The target is a bacterial response regulator, or possibly one domain of one. Such proteins relay signals and are typically switched by phosphorylation.

Target sequence: MIVEDELLLADHVTEAVHAMGLDPVGPVGTLEAAIALAETQHLDGALLDVRLRRGMRVYPVVEILWRRRIPFCFMTAYSDDQIEGMPAEAVLRKPLALPALHQAVQALLDQ

The binder is an antibody Fv, numbered sequentially along each chain. VH or VL marks every binder residue; residues without a chain label are the target's.

Starting design: VH: QVQLVESGGGLIQPGGSLRLSCAVSGFTGGYSVMTWVRQAPGKGLEWVSVILLEIMRNYADSVVGRFTISRDNSKNTLYLQMNSLRAEDTAVYYCASMVIDLPTKELFSYWGQGTLVTVSS VL: DIQMTQSPSTLSASVGDRVTITCRASQSIDDYLAWYQQKPGKAPKLLIYDASKLASGVPSRFSGSGSGTEFTLTISSLQPDDFATYYCQQQYSINKLTFGQGTKVDIK

A model of the two together, with the target as the first chain:
Amino acid sequence: MIVEDELLLADHVTEAVHAMGLDPVGPVGTLEAAIALAETQHLDGALLDVRLRRGMRVYPVVEILWRRRIPFCFMTAYSDDQIEGMPAEAVLRKPLALPALHQAVQALLDQ
Amino acid sequence: QVQLVESGGGLIQPGGSLRLSCAVSGFTGGYSVMTWVRQAPGKGLEWVSVILLEIMRNYADSVVGRFTISRDNSKNTLYLQMNSLRAEDTAVYYCASMVIDLPTKELFSYWGQGTLVTVSS
Amino acid sequence: DIQMTQSPSTLSASVGDRVTITCRASQSIDDYLAWYQQKPGKAPKLLIYDASKLASGVPSRFSGSGSGTEFTLTISSLQPDDFATYYCQQQYSINKLTFGQGTKVDIK
């Protein structure tokens, strides 16, 4: 599942996931759409933009993914020290370099 | 091995404050839910507070506004700040962790041995 | 809030007996239910997660079943080590991880 509200970045991530031979779910850019996918879709992993429009947070989606045992990784423009309490390996810094994106997606699938 | 050790319990008068600590060792990372659970003498388990990846915090209705959960990753320590303590807060307080092993989707549950808080005049 | 109700509150049984404990949720929690064992003076120990999955290192005489609102913990042949209090916990809403009130198993 891909949660990203910037269309060009969402397309970039979606194309990269597809090029890895995987089926992208989404992308979606709103909290409501992300909740709906997280509740209903078969997911092997999720890539989440931490900061949605107007400071909306993706955290309600994280609760659903946790209880469903679905691994996730955050995408952010901030340094790791701006994402309170997250392990560095669970965070991708924007702009997303293709090798780093591949490594993160592979780590999600290997879980 | 994952180990959780609580400290900071003791005897306190009503209206007083205590800070409980939970020293965490042996975690390998990943997604964890940390909780405080209390047990009044001769009573059942009562969930008190939760922190998910330090990004989501919540509290039982009986303690909201008085208790604050926090974590210091540099010290691998979970805290429960308890203010405006009441007689009904008398309990053994456990810190507990739920960890998902994502490859197997197995749930692991780790508990400390508990620390006693007594609120009495 | 999701309330969890256990029955019975206490039971007495002999070694070798089949013991059944039930837990009811106030709303559907799918299969997001855990069972814990607690012995006097000890912290709780996880027995079952996801309603029916045996936790690592737990004897196979323990089993769990159910989904939705009704759940059962079964001990197929009670052993002396099984004298304890048992708790269910819903894990559907981790925003408030409520427990049942407990079931004390006394050995006759």
């Amino acid at each position: 599942m891909i949660v990203e509200d910037e269309l060009l970045l969402a397309d970039h991530v979606t194309e990269a996931v597809h090029a890895m031979g995987l089926d992208p779910v989404g992308p979606v850019g709103t909290l409501e759409a992300a909740i709906a996918l997280a509740e209903t879709q078969h997911l092997d992993g999720a890539l989440l933009d931490v900061r949605l429009r107007r400071g909306m947070r993706v955290y309600p989606v994280v609760e659903i993914l946790w209880r469903r045992r679905i691994p996730f990784c955050f995408m952010t423009a901030y340094s790791d020290d701006q994402i309170e309490g997250m392990p560095a390996e669970a965070v991708l810094r924007k702009p997303l370099a293709l090798p780093a994106l591949h490594q993160a997606v592979q780590a999600l699938l290997d879980q | 091995q994952v180990q959780l050790v609580e400290s900071g319990g003791g005897l306190i008068q009503p209206g007083g404050s205590l800070r409980l600590s939970c020293a965490v060792s042996g975690f390998t990372g990943g997604y964890s839910v940390m909780t405080w659970v209390r047990q009044a003498p001769g009573k059942g388990l009562e969930w008190v507070s939760v922190i998910l990846l330090e990004i989501m915090r919540n509290y039982a209705d009986s303690v909201v506004g008085r208790f604050t959960i926090s974590r210091d990753n540099s010290k691998n320590t979970l805290y429960l700040q308890m203010n405006s303590l009441r007689a009904e807060d008398t309990a053994v307080y456990y810190c507990a962790s739920m960890v998902i092993d994502l490859p197997t989707k197995e749930l692991f549950s780790y508990w400390g041995q508990g620390t006693l808080v007594t609120v009495s005049s | 809030d999701i309330q969890m109700t256990q029955s019975p509150s206490t039971l007495s049984a002999s070694v070798g007996d089949r013991v059944t404990i039930t837990c009811r949720a106030s709303q559907s929690i799918d299969d997001y239910l855990a069972w814990y064992q607690q012995k006097p003076g000890k912290a709780p120990k996880l027995l079952i997660y996801d309603a029916s999955k045996l936790a690592s290192g737990v004897p196979s005489r323990f089993s769990g079943s159910g989904s939705g609102t009704e759940f059962t913990l079964t001990i197929s042949s009670l052993q002396p080590d099984d004298f304890a209090t048992y708790y269910c916990q819903q894990q559907y809403s981790i925003n408030k991880l409520t427990f049942g009130q407990g079931t004390k198993v006394d050995i006759k």

The site is a greasy patch with charged edges. Helices supply Tyr59, Val62, Glu63, Trp66 and Arg67; strands supply Phe72, Phe74 and Val91; loops add Arg69, Pro71, Met86, Pro87 and Ala90. Nonpolar side chains should suit the middle, and polar or charged ones the rim.

Every structure and binding effect below is a model's prediction, not a laboratory finding. Each variant is compared with the template, the best design so far, which at first is the starting design.

### Variant 1: VH I55V, VH L102V, VL Y92G

What happens when three contact residues are trimmed together? VH Ile55 packs against Tyr59, and VH Leu102 against Pro71 and Gln111. VL Tyr92 packs on Arg67 and hydrogen-bonds to it through its backbone.

Computed binding goes down, so the template is unchanged. The model cannot place the new side chains reliably, so their contacts are unknown. Lost side-chain bulk is a plausible cause, but the edits can't be separated.

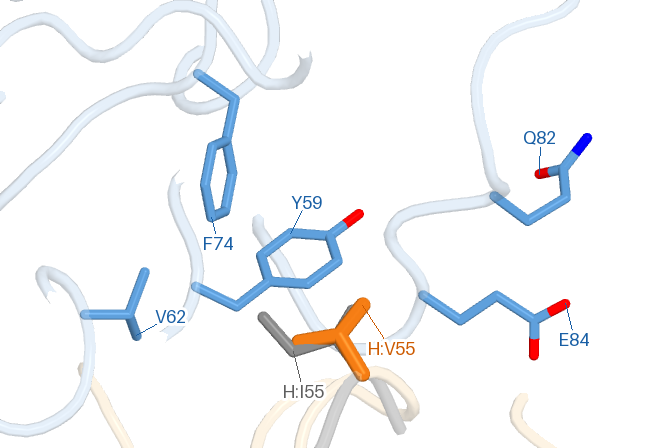
VH I55V in variant 1, with the old side chain gray, the new one orange, and the target's Tyr59, Val62, Phe74, Gln82 and Glu84 blue. Throughout, dashed lines are the polar contacts of just the one model drawn; the discussion ignores those that don't recur across predictions.

### Variant 2: VH L102F

Does an aromatic ring suit the place where VH Leu102 touches Pro71 and Gln111?

This variant is a better predicted binder and becomes the template. VH Phe102 keeps both contacts and adds Arg69 and Ile70. The larger, flat side chain probably covers more of this surface. Elsewhere, VH Tyr31 now reaches Ala90, and VH Met56 reaches Val62.

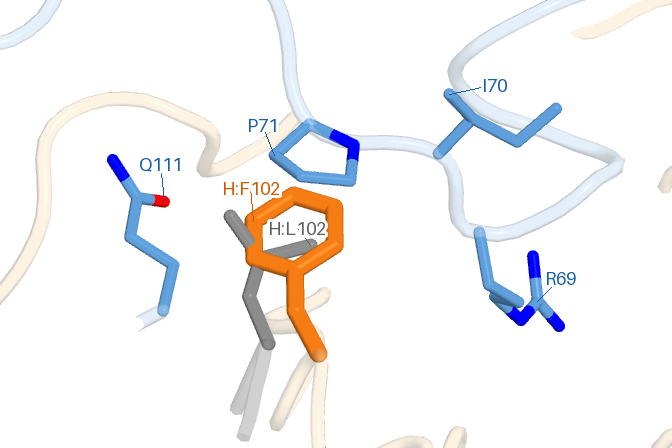
VH L102F beside the target's Arg69, Ile70, Pro71 and Gln111.

### Variant 3: VH M56I, VH P103K, VL N95F

How do a branched side chain, a charged one and an aromatic one fare together? In the template, VH Met56 packs on Tyr59 and Val62, VH Pro103 on Gln111, and VL Asn95 offers only a backbone hydrogen bond to Glu63.

The combination is expected to enhance affinity, and all three edits are carried forward. VH Ile56 keeps its neighbors. The side chain of VH Lys103 hydrogen-bonds to the backbone of Asp110 and still packs on Gln111. VL Phe95 keeps the backbone bond and now covers Tyr59, Val62 and Glu63. That added nonpolar contact may help, but no single edit can be credited.

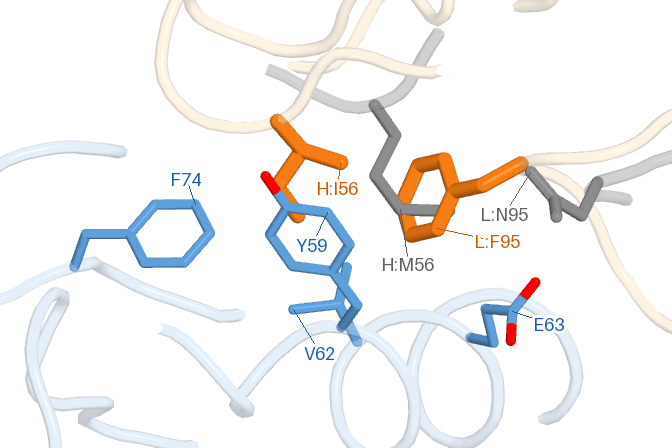
VH M56I and VL N95F near the target's Tyr59, Val62, Glu63 and Phe74.

### Variant 4: VH G30L, VH V33L, VH E54N

Can larger nonpolar residues at VH 30 and 33, plus the loss of a negative charge at VH 54, improve the fit? VH Gly30 only grazes Pro87, VH Val33 packs on Trp66, and VH Glu54 lies at the margin of Gln82 and Met86.

Computed binding goes up, and this variant is the new template. VH Leu30 now packs on Pro87, VH Leu33 stays on Trp66, and VH Asn54 settles against Met86. Extra greasy surface is a reasonable explanation, though the edits' shares are unknown.

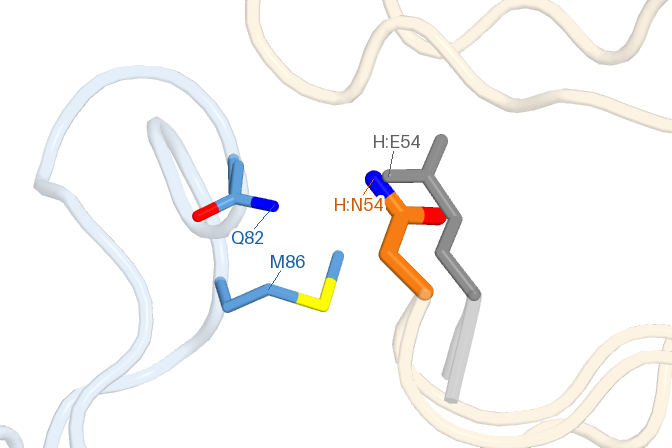
VH E54N with the target's Gln82 and Met86.

### Variant 5: VH E106D

Does shortening an acidic side chain matter where VH Glu106 has no steady contact with the target?

The edit is predicted to be harmless, with binding about level, and the template stays. VH Asp106 makes no steady contact either, which probably explains the small effect. The neighboring VH Lys105 loses its hydrogen bond to the backbone of Arg69, without a clear penalty.

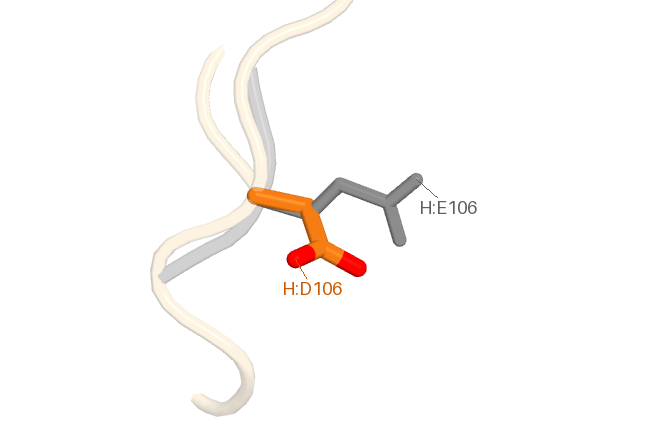
VH E106D, with no target residue close enough to be drawn.

### Variant 6: VH I55V

What does removing one methylene group do at VH 55? In the template, VH Ile55 packs on Val50, Phe74, Tyr78 and Val91, and its backbone hydrogen-bonds to Tyr59.

Predicted affinity hardly moves, so the template is kept. VH Val55 gives up Tyr78 but retains the other contacts and the backbone bond. Valine is smaller yet still nonpolar, which likely keeps it compatible with this pocket.

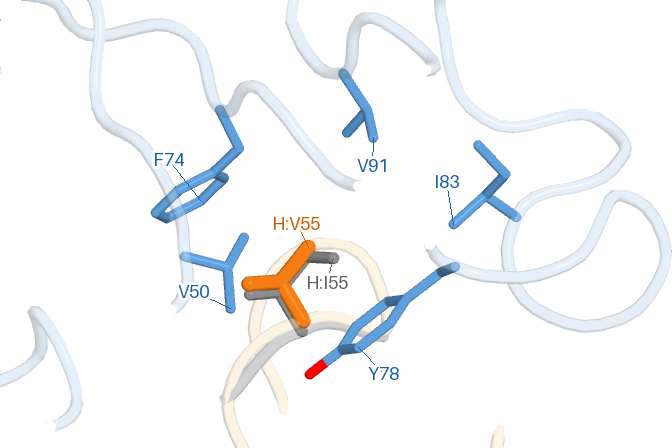
VH I55V among the target's Val50, Phe74, Tyr78, Ile83 and Val91.

### Variant 7: VH L30I, VH I55V, VL Q91M

Are three modest swaps tolerated at once? VH Leu30 packs on Pro87, VH Ile55 sits in the pocket just described, and VL Gln91 makes only marginal contact with Arg67.

Together they are predicted to be harmless, and the template does not change. VH Ile30 holds Pro87 and adds Glu89. VH Val55 keeps Val50, Phe74 and Val91 but loses its bond to Tyr59, while VL Met91 remains marginal. The nonpolar character at VH 30 and 55 is preserved, a likely reason for the tolerance.

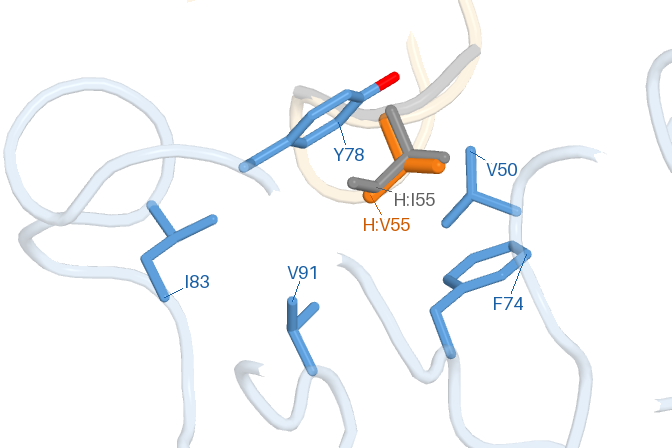
VH I55V, as made in variant 7, with the target's Val50, Phe74, Tyr78, Ile83 and Val91.

### Variant 8: VH I55K, VH K105N, VL F95T

What if polarity is rearranged at three contacts? VH Ile55 fills its nonpolar pocket. VH Lys105 packs on Arg69 and hydrogen-bonds to its backbone, while VL Phe95 covers Tyr59, Val62 and Glu63.

This is a poorer predicted binder, and the template stands. VH Lys55 leaves the pocket's residues for Met86, VH Asn105 only packs on Arg69, and VL Thr95 keeps just a hydrogen bond to Glu63. A charged lysine is probably a poor match for the pocket, but the edits are not isolated.

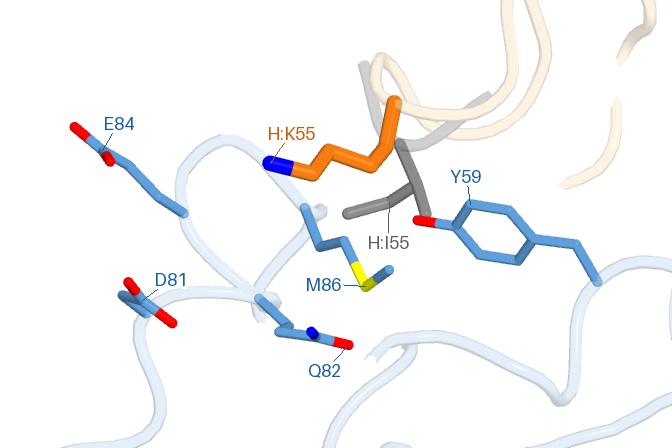
VH I55K, with the old binder laid onto the new pose, near the target's Tyr59, Asp81, Gln82, Glu84 and Met86.

### Variant 9: VH L33V, VH I100V, VL S93R

Can two nonpolar side chains shrink while VL 93 gains a positive charge? VH Leu33 packs on Trp66, VH Ile100 on Trp66 and Arg69, and VL Ser93 hydrogen-bonds to Glu63.

Computed binding is essentially unchanged, so nothing is carried forward. Both valines retain their predecessors' contacts, and VL Arg93 forms a salt bridge with Glu63. The preserved packing on Trp66 may account for the near tie.

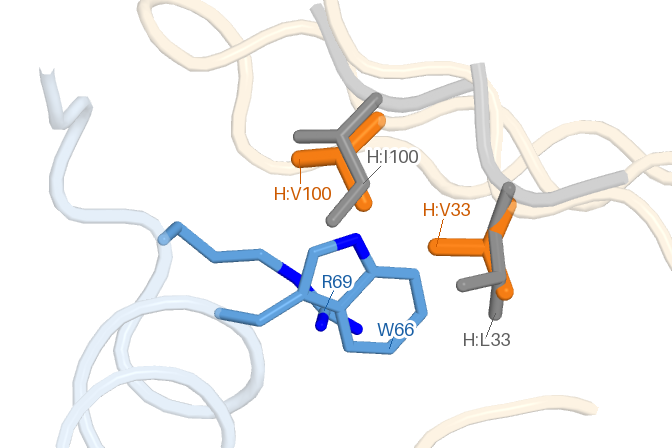
VH L33V and VH I100V around the target's Trp66 and Arg69.

### Variant 10: VH Y31A, VH R57G, VL Y92K

How much rests on VH Tyr31? It packs on Phe72, Ala90 and Gln111, and its side chain hydrogen-bonds to the backbone of Phe72. VH Arg57 only brushes Tyr59, and VL Tyr92 packs on Arg67 and bonds to it through its backbone.

The set is expected to reduce affinity, leaving the template in place. VH Ala31 touches Trp66 and Phe72 but lacks the ring and hydroxyl, a likely cost. VH Gly57 makes no steady contact, and VL Lys92 keeps both interactions with Arg67. The shared result can't be pinned on one edit.

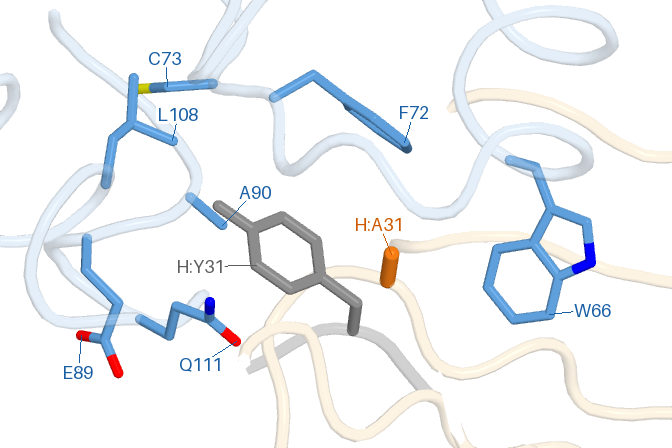
VH Y31A near the target's Trp66, Phe72, Cys73, Glu89, Ala90, Leu108 and Gln111.

### Variant 11: VL I94K

Will lysine do at VL 94, where isoleucine packs on Glu63 and Trp66 and its backbone hydrogen-bonds to Glu63?

Computed binding goes down, and the template is retained. VL Lys94 has only a marginal contact with Glu63. Its opposite charge evidently does not make up for the lost nonpolar packing on Trp66, the probable reason for the decline.

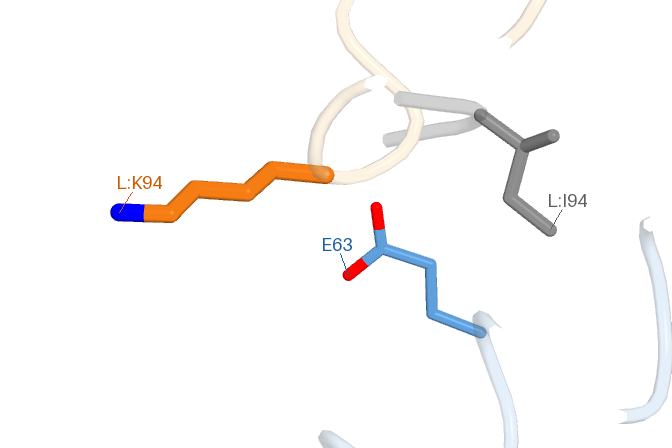
VL I94K, with the old binder laid onto the new pose, beside the target's Glu63.

### Variant 12: VL S93R

What does arginine do on its own at VL 93, where serine hydrogen-bonds to Glu63?

It is predicted to be harmless, neither clearly better nor worse, so the template remains. VL Arg93 makes a salt bridge with Glu63, pairing opposite charges. This probably replaces the old hydrogen bond more than it adds to it.

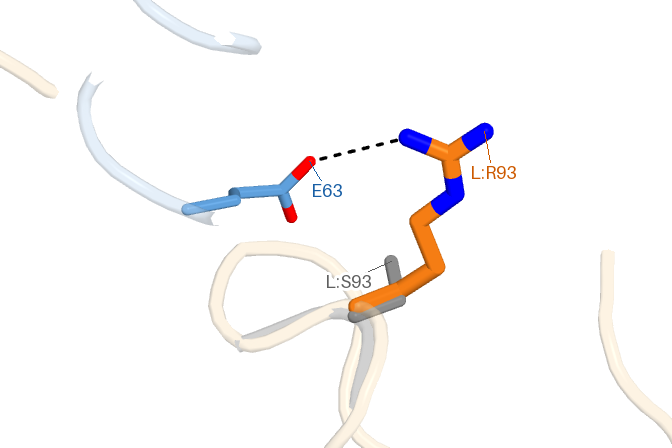
VL S93R with the target's Glu63.

### Variant 13: VH L53R, VH I55F, VH I56V

Can one loop take a charge, a ring and a smaller side chain together? VH Leu53 packs on Phe74, Met86, Pro87, Ala90 and Val91. VH Ile55 fills its pocket, and VH Ile56 touches Tyr59, Val62 and Phe74.

The trio is predicted to be harmful, and the template is unaltered. VH Arg53 keeps only Phe74 and Met86. VH Phe55 holds Phe74, Tyr78 and Val91 and gains Ile83, but loses Val50 and its bond to Tyr59. VH Val56 loses Val62. A charge on this greasy surface is one likely problem, though the edits remain entangled.

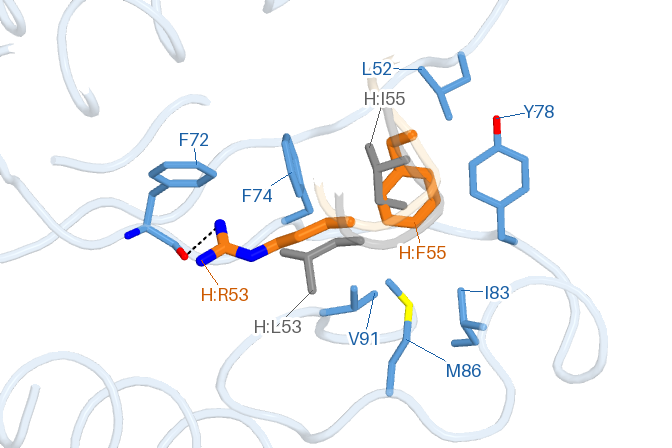
VH L53R and VH I55F near the target's Leu52, Phe72, Phe74, Tyr78, Ile83, Met86 and Val91.

### Variant 14: VH L107F, VL Y92K, VL F95L

Does a ring gained at VH 107 offset rings removed at VL 92 and 95? VH Leu107 only skims Arg69, VL Tyr92 engages Arg67, and VL Phe95 packs on Tyr59, Val62 and Glu63.

This variant is a poorer predicted binder than the template, which carries on. VH Phe107 reaches Trp66, and VL Lys92 keeps its contacts with Arg67. VL Leu95 retains only its backbone bond to Glu63, so the smaller, nonaromatic side chain may be part of the loss.

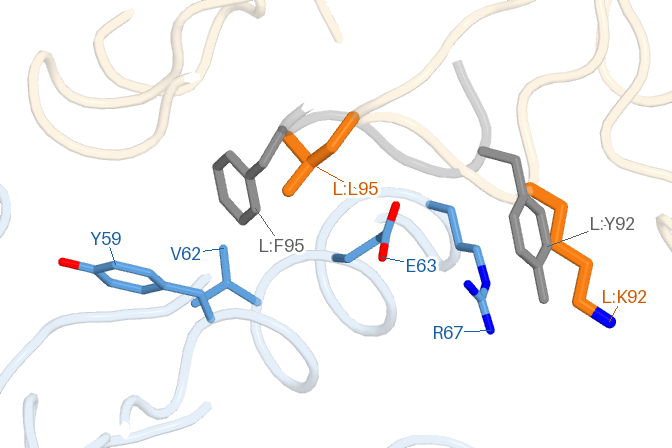
VL Y92K and VL F95L with the target's Tyr59, Val62, Glu63 and Arg67.

### Variant 15: VH Y31F, VH F102I, VL I94N

What if a hydroxyl, a ring and a nonpolar side chain are replaced in one step? VH Tyr31 packs and hydrogen-bonds at Phe72, VH Phe102 covers Arg69, Ile70, Pro71 and Gln111, and VL Ile94 packs on Glu63 and Trp66.

Computed binding goes down sharply, and the template is kept. VH Phe31 cannot make the old side-chain hydrogen bond, VH Ile102 loses Arg69 and Ile70, and VL Asn94 keeps only its backbone bond to Glu63. Contact is lost at all three positions, which may explain the size of the drop, but not each edit's share.

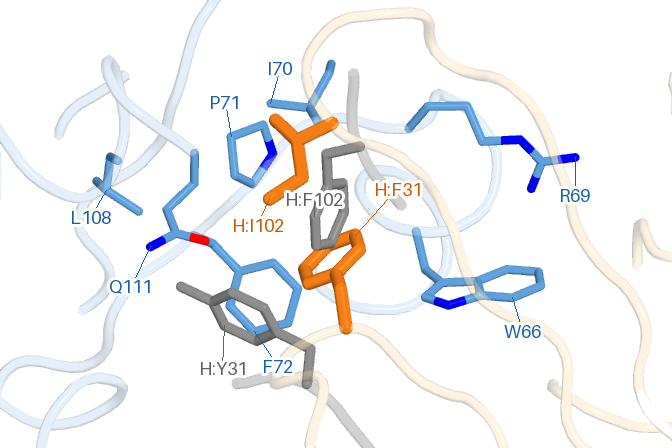
VH Y31F and VH F102I near the target's Trp66, Arg69, Ile70, Pro71, Phe72, Leu108 and Gln111.

### Variant 16: VH I100P

Is proline acceptable at VH 100, where isoleucine packs on Trp66 and Arg69?

The edit is predicted to be harmless, with no clear change, and the template stays as it is. VH Pro100 loses Arg69 but keeps Trp66. That remaining nonpolar contact is probably enough here.

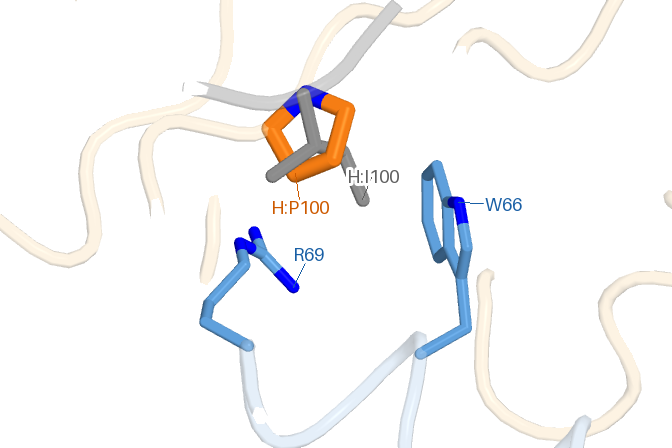
VH I100P beside the target's Trp66 and Arg69.

### The best design and its lessons

The best design overall is the template set by variant 4, which also holds the edits from variants 2 and 3. It is predicted to bind far better than the starting design, though confidence in its modelled interface is only moderate.

Final design: VH: QVQLVESGGGLIQPGGSLRLSCAVSGFTGLYSLMTWVRQAPGKGLEWVSVILLNIIRNYADSVVGRFTISRDNSKNTLYLQMNSLRAEDTAVYYCASMVIDFKTKELFSYWGQGTLVTVSS VL: DIQMTQSPSTLSASVGDRVTITCRASQSIDDYLAWYQQKPGKAPKLLIYDASKLASGVPSRFSGSGSGTEFTLTISSLQPDDFATYYCQQQYSIFKLTFGQGTKVDIK

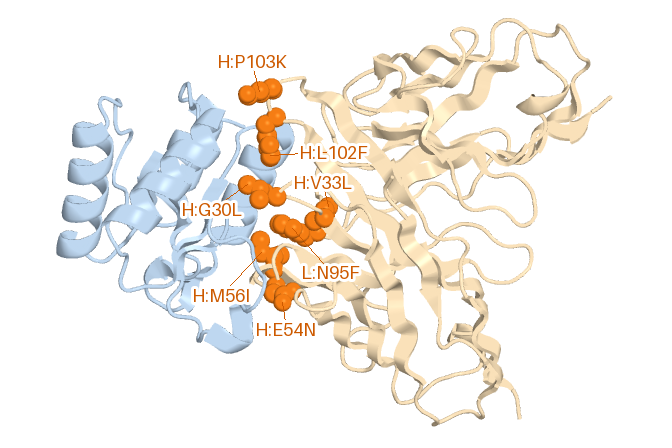
The whole final complex, with the target pale blue, the binder pale orange, and the side chains that differ from the start shown as orange spheres.

What does this target want from a binder? The predictions favor a nonpolar center. VH 30, 33, 53, 55 and 56 carry it, facing Pro87, Trp66, Phe74, Met86 and Val91. Isoleucine or valine suits VH 55; lysine and phenylalanine there appear only in losing combinations, as does arginine at VH 53.

Aromatic residues look useful around this center. Phenylalanine at VH 102 has the clearest support, since it helps alone. Tyrosine at VH 31 and phenylalanine at VL 95 are favored more tentatively, because their replacements were always tested alongside other edits. The same doubt applies to VL Tyr92 beside Arg67.

VL 94 should stay nonpolar against Trp66: lysine alone is harmful there. VH 100 also faces Trp66 but is more forgiving, accepting valine or proline.

Polar groups belong at the rim. VL 93 can meet Glu63 with serine or arginine, VL Asp50 pairs with Arg69 in an untested salt bridge, and VH Lys103 reaches the backbone of Asp110. The bond from VH Lys105 to Arg69 seems less critical, as several harmless variants lose it. Above all, avoid putting charge into the greasy center or trimming several contacts at once.